# Reading a helical binder against a glycosyltransferase domain, one swap at a time

The target is a glycosyltransferase subfamily 4-like N-terminal domain-containing protein from Acidobacteriota. Enzymes of this broad family transfer sugar units onto other molecules.

Target sequence: MALKGRRVLFVSYNGMLDPLGQSQVIPYLRELGKRGIFFTLLSFERAAAFESDGRARCAELRDRLGADNIDWHWLRYHQKPSLPATIYDVLSGIRYAAKLVKRNKIEMVHARSHIPATIALALKKDSPSRLSLTCADC

The binder is a 90-residue minibinder built from helices.

Starting binder sequence: SEEEEMEEEFRAFAETLSDDDTRLLFEALMIMMEQKKAASKAAGGKAKAKKVKKAMKKNKKLMKKYYKSDPDEQNEILTEILMIFSKAMN

Folding the sequences together gives this model.
Amino acid sequence: MALKGRRVLFVSYNGMLDPLGQSQVIPYLRELGKRGIFFTLLSFERAAAFESDGRARCAELRDRLGADNIDWHWLRYHQKPSLPATIYDVLSGIRYAAKLVKRNKIEMVHARSHIPATIALALKKDSPSRLSLTCADC
Amino acid sequence: SEEEEMEEEFRAFAETLSDDDTRLLFEALMIMMEQKKAASKAAGGKAKAKKVKKAMKKNKKLMKKYYKSDPDEQNEILTEILMIFSKAMN
């Protein structure tokens, strides 16, 4: 009830073309969207998403999610070298998510796991009175 | 060696950062180390949590020194911060 009409940023370090994104994240967002929540989704997609077949799959999925009022955006997941790549992904995630928060007038950030939680906490420090934070699997 | 390769990668990474990027980086590193400290303590690893806390204190001092340093020294300080972070996360 209190969440109806809310504009929420969901941050996922798992990609939406990956099985976990397809089986767990997308159905969750669709179900909550039926209850009146407007989701912006930020995910980190593997390199295959940026090749020609993957680009077509992303465009198709974006259109399908858009029909469910889910505004999907994605960044590249960098695997090597593991720790510098993770730091890079965190920084790019913070910068991109900050733009989405302003553009889509986000009121709440939902993070799943440690990397999205780091991004969400950094966003909260920049907007302490306006932005609410929730975390799952932290 | 792996450590020398990682240090070289961190140095190259540090050279790409703007002042605004560096501020965000410092905040993110402290958040991640705090998470690591809490997770280690919850798992019963008090010695590991203490090592992470020590690394956080050292990095806080280096972060303050960073803002008082010229660009060449800044790059070396940033690389050291990242190496201390890397060891703490292991």

Every structure and every binding effect here is computed, taken from a structure prediction model's assessment of the interface; none is measured.

In the starting model, the binder lays helices 1, 2 and 4 against two helical stretches of the target, L83 to R95 and H114 to D126. From helix 1, the binder's E9 rests on the target's P81, F10 on P84, and F13 on I87 and Y88. Helix 2 supplies the most contacts. Its D21 forms a salt bridge with the target's R95, L24 and L25 cover L91, I94 and R95, and L29 meets I87. Further along, I31 and M32 reach T118 and its neighbours, Q35 hydrogen-bonds to T118, and E27 lies against K125 but close to the like-charged D126. From helix 4, F85 covers L83 and I87.

Each mutant below is compared with the reference, meaning the best design up to that point.

## T16S and T22S

We are deciding which designs to keep, so should the mutant with T16S in helix 1 and T22S in helix 2 bind the target worse than the reference? No, it is predicted to bind better, and both swaps are carried forward. Neither position has a steady target contact, before or after. Serine keeps threonine's hydroxyl and drops a methyl group, but the contacts do not explain the gain or divide it between the two swaps.

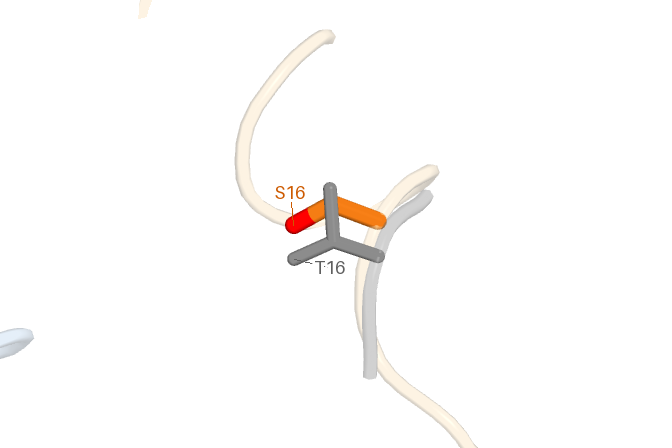
Close-up of T16S, with the old side chain gray and the new one orange; no target residue (blue) is close enough to be drawn. These views use one predicted model apiece and draw its polar contacts as dashes; a bond that most other predictions lack is treated as absent in the text.

## Q35M

What verdict describes the predicted binding consequence of Q35M, in helix 2? Decline. The reference stays as it was. Its Q35 side chain hydrogen-bonds to the target's T118 and to the backbone of H114. M35 rests on H114 and A117 instead. Methionine cannot replace those hydrogen bonds, which probably accounts for the loss.

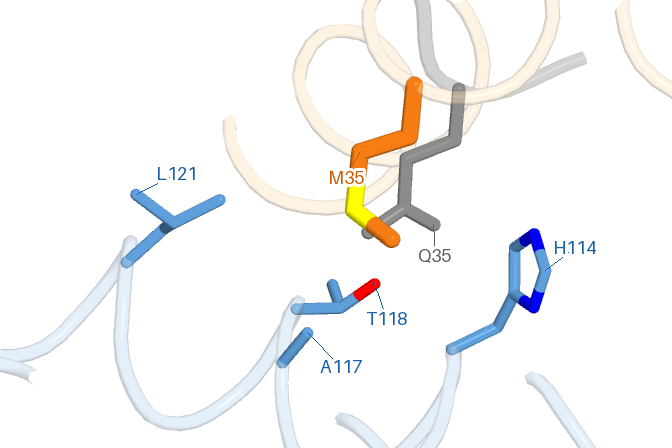
Close-up of Q35M near the target's H114, A117, T118 and L121.

## S86R

Does S86R, in helix 4, favour or disfavour binding to the target? The prediction is that it strongly disfavours it, so S86 stays. S86 only grazes the target's L83, whereas R86 lies against it more fully. Meanwhile, the binder's E9 loses its contact with P81. A long, charged side chain is likely a poor partner for a greasy leucine, so more contact need not mean a better interface.

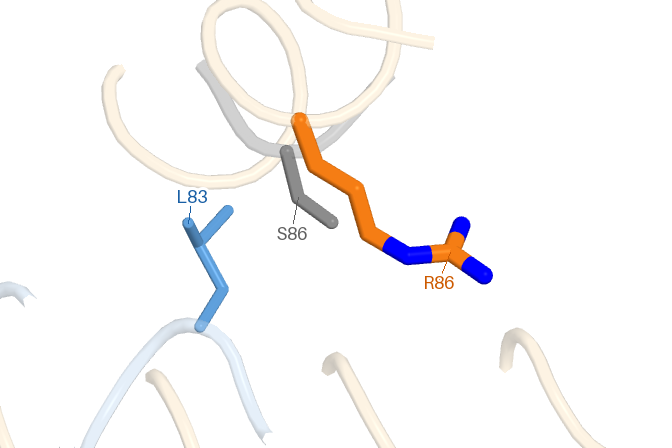
Close-up of S86R beside the target's L83.

## F10N

Does the F10N mutant, changed in helix 1, bind the target less well than the reference? No, it is predicted to bind better, and N10 joins the reference. F10 covers the target's P84, while the smaller N10 just brushes it. The binder's F13 now contacts P84 as well. Perhaps the smaller side chain leaves that proline to F13.

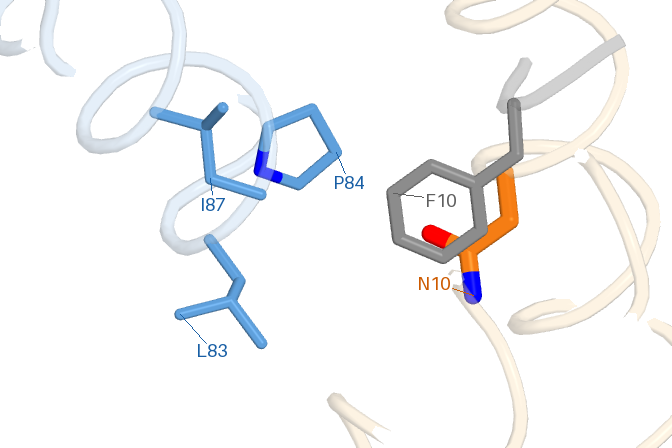
Close-up of F10N near the target's L83, P84 and I87.

## L29F

Does L29F, in the middle of helix 2, reduce binding to the target? Yes, by a large predicted margin, and L29 is kept. Both side chains lie against the target's I87. With F29, the binder's E27 gains a salt bridge with K125 but leaves A122, and L24 lets go of R95. The bulkier ring may be too large for this spot, disturbing its neighbours.

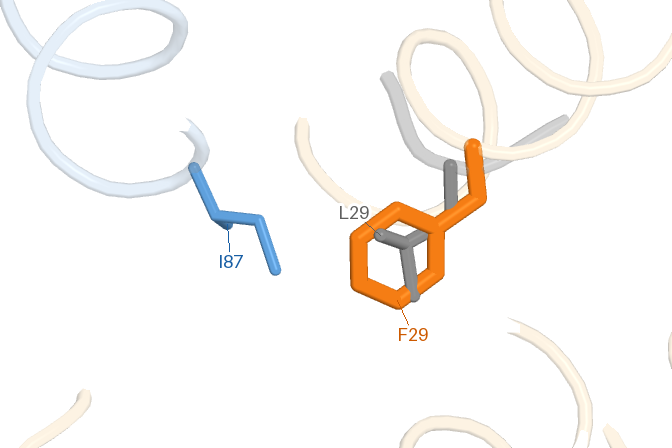
Close-up of L29F against the target's I87.

## I31M and F85L

Do I31M in helix 2 and F85L in helix 4 help or hurt when made together? They hurt, and the predicted loss is large, so neither is kept. In the reference, I31 nestles among the target's T118, L121 and A122, while F85 covers L83 and I87. Neither replacement is placed confidently in the model. Both swaps stay hydrophobic but change shape, which may matter; the pair does not show which one costs more.

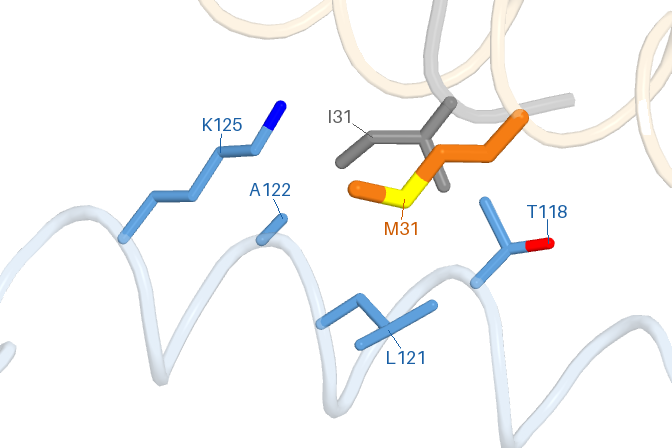
Close-up of I31M near the target's T118, L121, A122 and K125.

## F13M

If we are choosing designs to keep, should the F13M mutant, changed in helix 1, bind worse than the reference? Yes, far worse, according to the prediction, and F13 remains. F13 touches the target's P84 and I87; M13 holds only I87. Elsewhere, the binder's L24 loses R95 and E27 loses A122. Methionine is greasy but has no aromatic ring, and that missing ring is the likely problem.

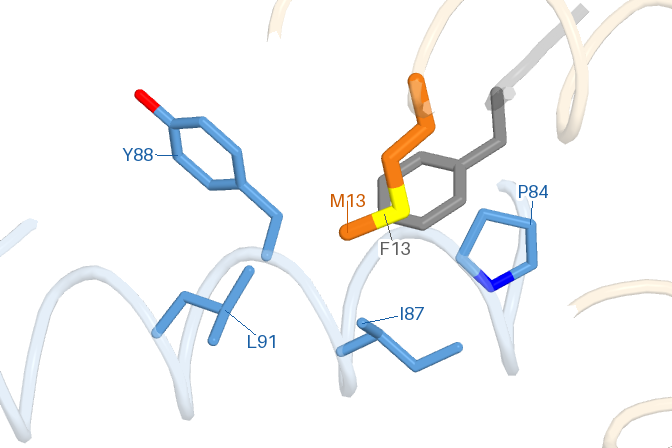
Close-up of F13M near the target's P84, I87, Y88 and L91.

## L17F and E27F

What do L17F, in a loop, and E27F, in helix 2, do together to predicted binding? Decline, and a steep one; both are left out. Residue 17 grazes the target's L91 either way. E27 touches A122 but sits near the like-charged D126; F27 covers A122 and K125. The binder's L24 also loses R95. A large greasy ring may sit poorly among charged residues, though the two swaps cannot be separated here.

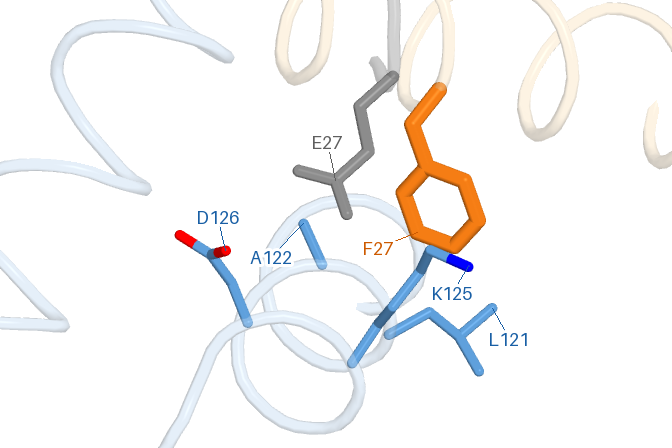
Close-up of E27F near the target's L121, A122, K125 and D126.

## G45D

Does G45D, in a loop of the binder, favour or disfavour binding to the target? It is predicted to do neither, and the reference keeps G45. The position has no steady target contact before or after the swap. Even an added negative charge probably matters little where nothing on the target is near enough to feel it.

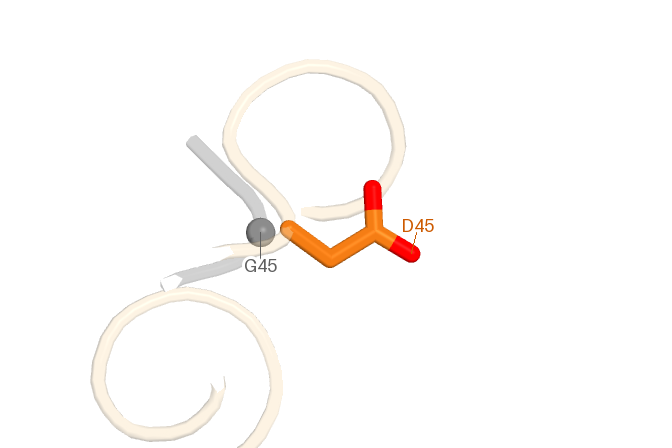
Close-up of G45D, with no target residue close enough to be drawn.

## F13I and L29Q

Does the mutant combining F13I in helix 1 with L29Q in helix 2 bind the target less well than the reference? Yes, far less well by prediction, and neither swap is kept. F13 normally covers the target's P84 and I87, and L29 also meets I87. Neither new side chain is confidently placed. One swap removes an aromatic ring and the other puts a polar group beside an isoleucine; either could contribute.

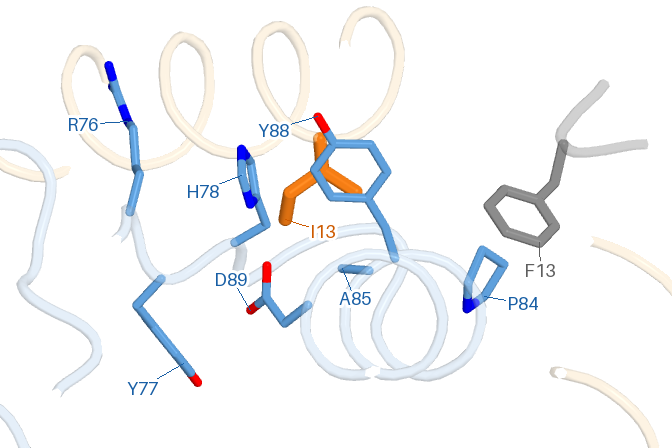
Close-up of F13I laid onto the earlier design's pose, near target residues including P84 and Y88.

## L24I and F85Y

Do L24I in helix 2 and F85Y in helix 4 together reduce binding to the target? Yes, the predicted reduction is large, and both are dropped. L24 spans the target's L91, I94 and R95, but I24 loses R95. F85 covers L83 and I87, but Y85 keeps only I87. Isoleucine's different shape and tyrosine's added hydroxyl are both plausible causes, and the pair leaves their shares unknown.

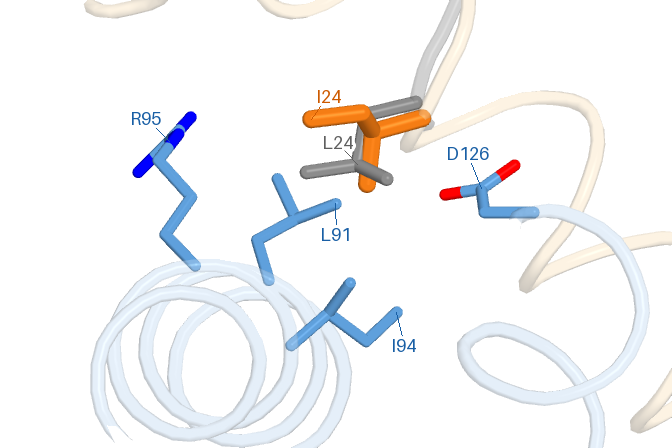
Close-up of L24I near the target's L91, I94, R95 and D126.

## E27Q and F85M

Do E27Q in helix 2 and F85M in helix 4 help or hurt as a pair? They help, according to the prediction, and both enter the reference. E27 touches the target's A122 with D126's like charge nearby; Q27 covers A122 and K125. F85 touches L83 and I87, while M85 keeps only L83. Removing the charge repulsion near D126 may contribute, but the gain belongs to the pair.

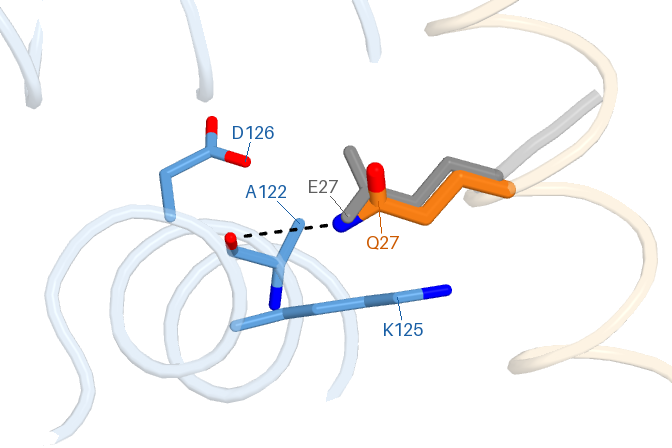
Close-up of E27Q near the target's A122, K125 and D126.

## L24D

With designs still to be sorted, should the L24D mutant, changed in helix 2, bind worse than the reference? Yes, worse by prediction, so L24 stays. L24 covers the target's L91, I94 and R95. D24 makes a salt bridge with R95 but gives up L91 and I94, and the binder's F13 loses Y88. The new charge pair probably does not repay the lost greasy contact.

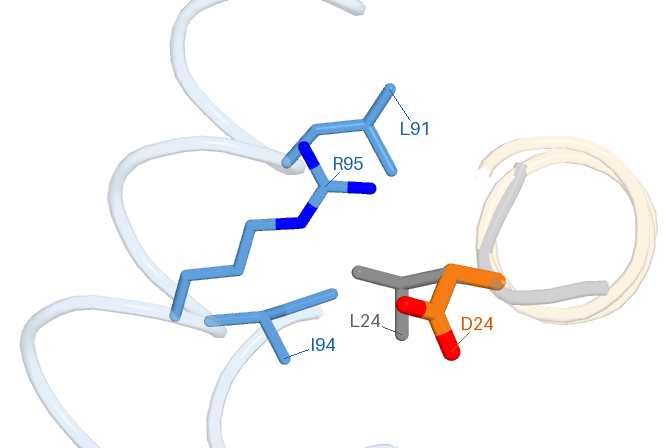
Close-up of L24D near the target's L91, I94 and R95.

## F13Q and L82F

What verdict fits the predicted effect of F13Q in helix 1 together with L82F in helix 4? Decline, again a large one, and neither is adopted. F13 covers the target's P84, I87 and Y88, while L82 lightly touches L83 and I87. Neither replacement has a confident position. Glutamine is polar and has no ring, a likely handicap on this greasy patch, though L82F may also contribute.

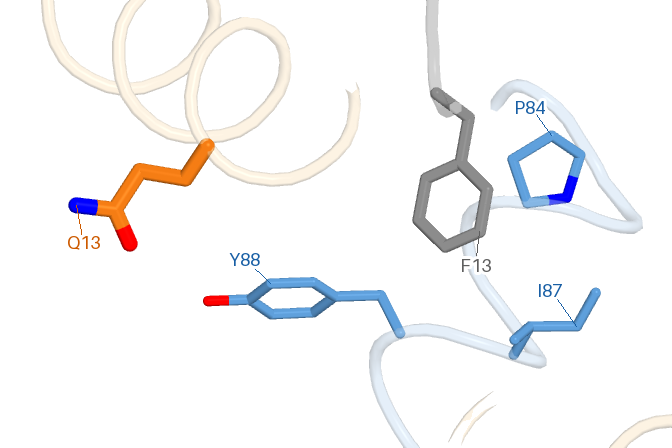
Close-up of F13Q laid onto the earlier design's pose, near the target's P84, I87 and Y88.

## L29M

Does L29M, in helix 2, favour or disfavour binding to the target? Neither, by prediction, and the reference keeps L29. L29 rests on the target's I87, a contact M29 does not hold steadily. The binder's L25 and M85 now reach I87 instead, which may compensate. Methionine is also flexible, greasy and free of a bulky ring.

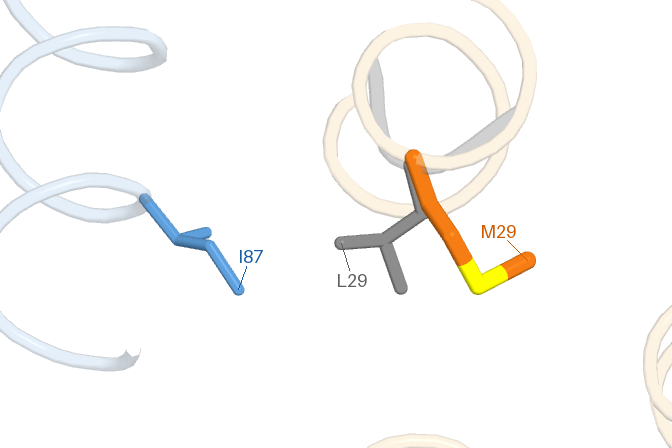
Close-up of L29M near the target's I87.

## L25R

Does the L25R mutant, changed in helix 2, bind the target less well than the reference? Yes, far less well by prediction, and L25 is retained. L25 makes only light contact with the target's I87 and L91, and R25 cannot be placed confidently. A long, charged side chain probably fits badly beside these greasy residues, even where the original contact is slight.

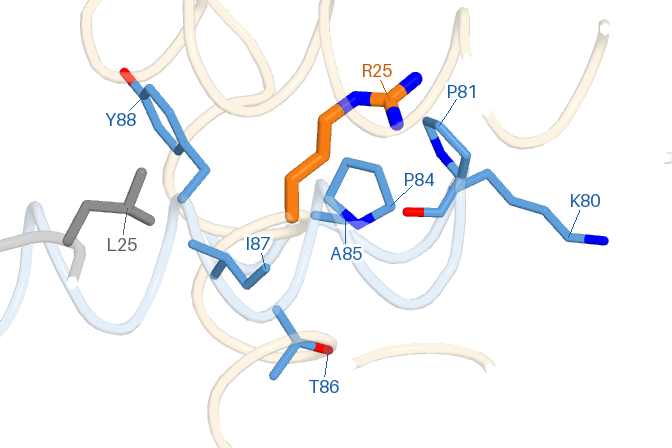
Close-up of L25R laid onto the earlier design's pose, near target residues including P84, I87 and Y88.

## F13L and Q35N

Does pairing F13L in helix 1 with Q35N in helix 2 reduce binding to the target? Yes, with a large predicted loss, and neither is kept. L13 holds the target's P84 and I87 but loses Y88. Q35's hydrogen bonds to T118 and the H114 backbone give way to light touches from N35. The binder's R23 gains a salt bridge with D126 and M89 gains L83, but L24 loses L91 and R95, and Q27 loses A122. The missing ring and the shorter amide side chain are both plausible causes.

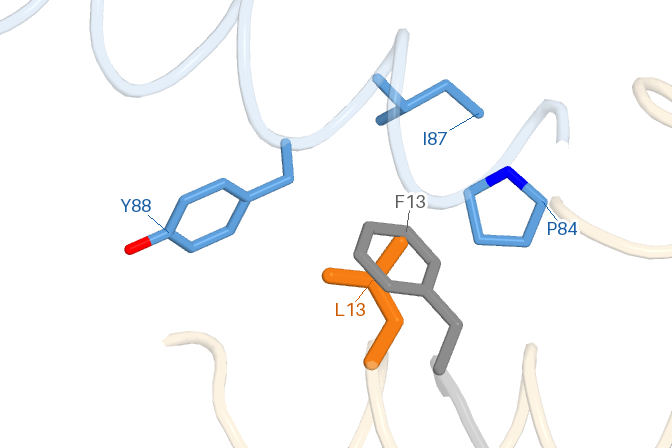
Close-up of F13L near the target's P84, I87 and Y88.

## F13N and L24A

Do F13N in helix 1 and L24A in helix 2 help or hurt together? They hurt badly, by prediction, and both are discarded. F13 covers the target's P84, I87 and Y88, and L24 covers L91, I94 and R95. Neither new side chain is confidently placed. Both are smaller, so lost greasy surface is a likely cause, with the shares unresolved.

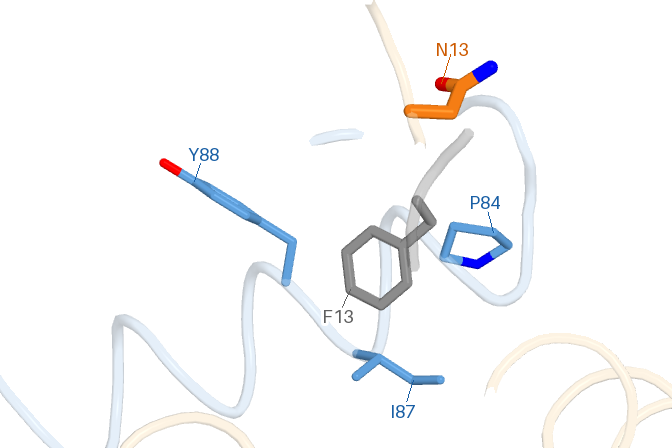
Close-up of F13N laid onto the earlier design's pose, near the target's P84, I87 and Y88.

## L82M

For a decision on what to keep, should the L82M mutant, changed in helix 4, bind worse than the reference? No, about the same by prediction, and L82 stays. L82 lightly touches the target's L83 and I87, while M82 rests more fully on P84 and I87. One flexible greasy side chain replaces another, which may be why so little changes.

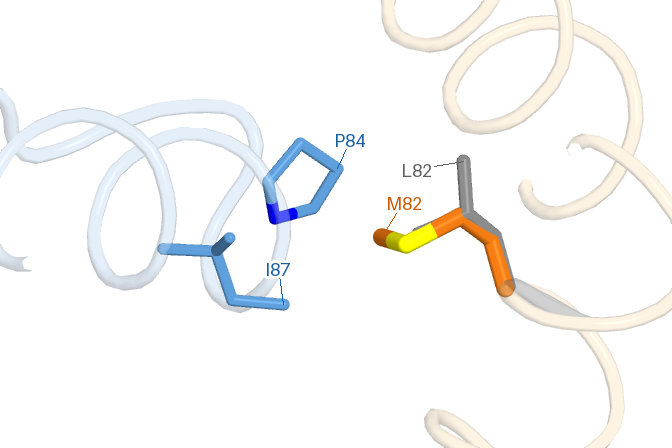
Close-up of L82M near the target's P84 and I87.

## The design that remains

The best design carries T16S, T22S, F10N, E27Q and F85M, and is predicted to bind far better than the starting binder.

Final binder sequence: SEEEEMEEENRAFAESLSDDDSRLLFQALMIMMEQKKAASKAAGGKAKAKKVKKAMKKNKKLMKKYYKSDPDEQNEILTEILMIMSKAMN

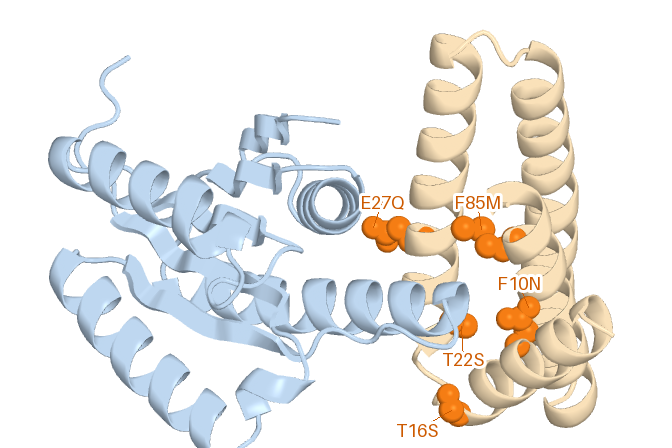
The whole final complex, with the target pale blue, the binder pale orange, and the side chains that differ from the start shown as orange spheres.

## What this target wants from a binder

The predictions favor an aromatic side chain at binder position 13, facing the target's P84, I87 and Y88. Every replacement tried there comes out far worse, although only F13M was tested alone. At position 24, they favor leucine over L91, I94 and R95: aspartate alone is worse, and isoleucine and alanine fail in company with other swaps.

Position 29 accepts leucine or methionine beside I87, but not the bulkier phenylalanine. Position 25 wants to stay greasy, since arginine is costly there. I31 fits well among T118, L121 and A122, though its one replacement was tested only in a pair. At position 35, the polar glutamine, bonded to T118 and the H114 backbone, is preferred over methionine; asparagine was tried only alongside F13L.

Near K125 and D126, an uncharged polar residue at position 27 looks promising, and methionine at 85 suits L83, but those two gains arrived together. Position 10 does better with asparagine than phenylalanine. Position 82 tolerates methionine.

What to avoid, by these predictions, is arginine against the greasy surface around L83, I87 and L91, the loss of F13's ring, and trading broad greasy contact for a single salt bridge. Contacts remain an incomplete guide: T16S and T22S improve the prediction without touching the target.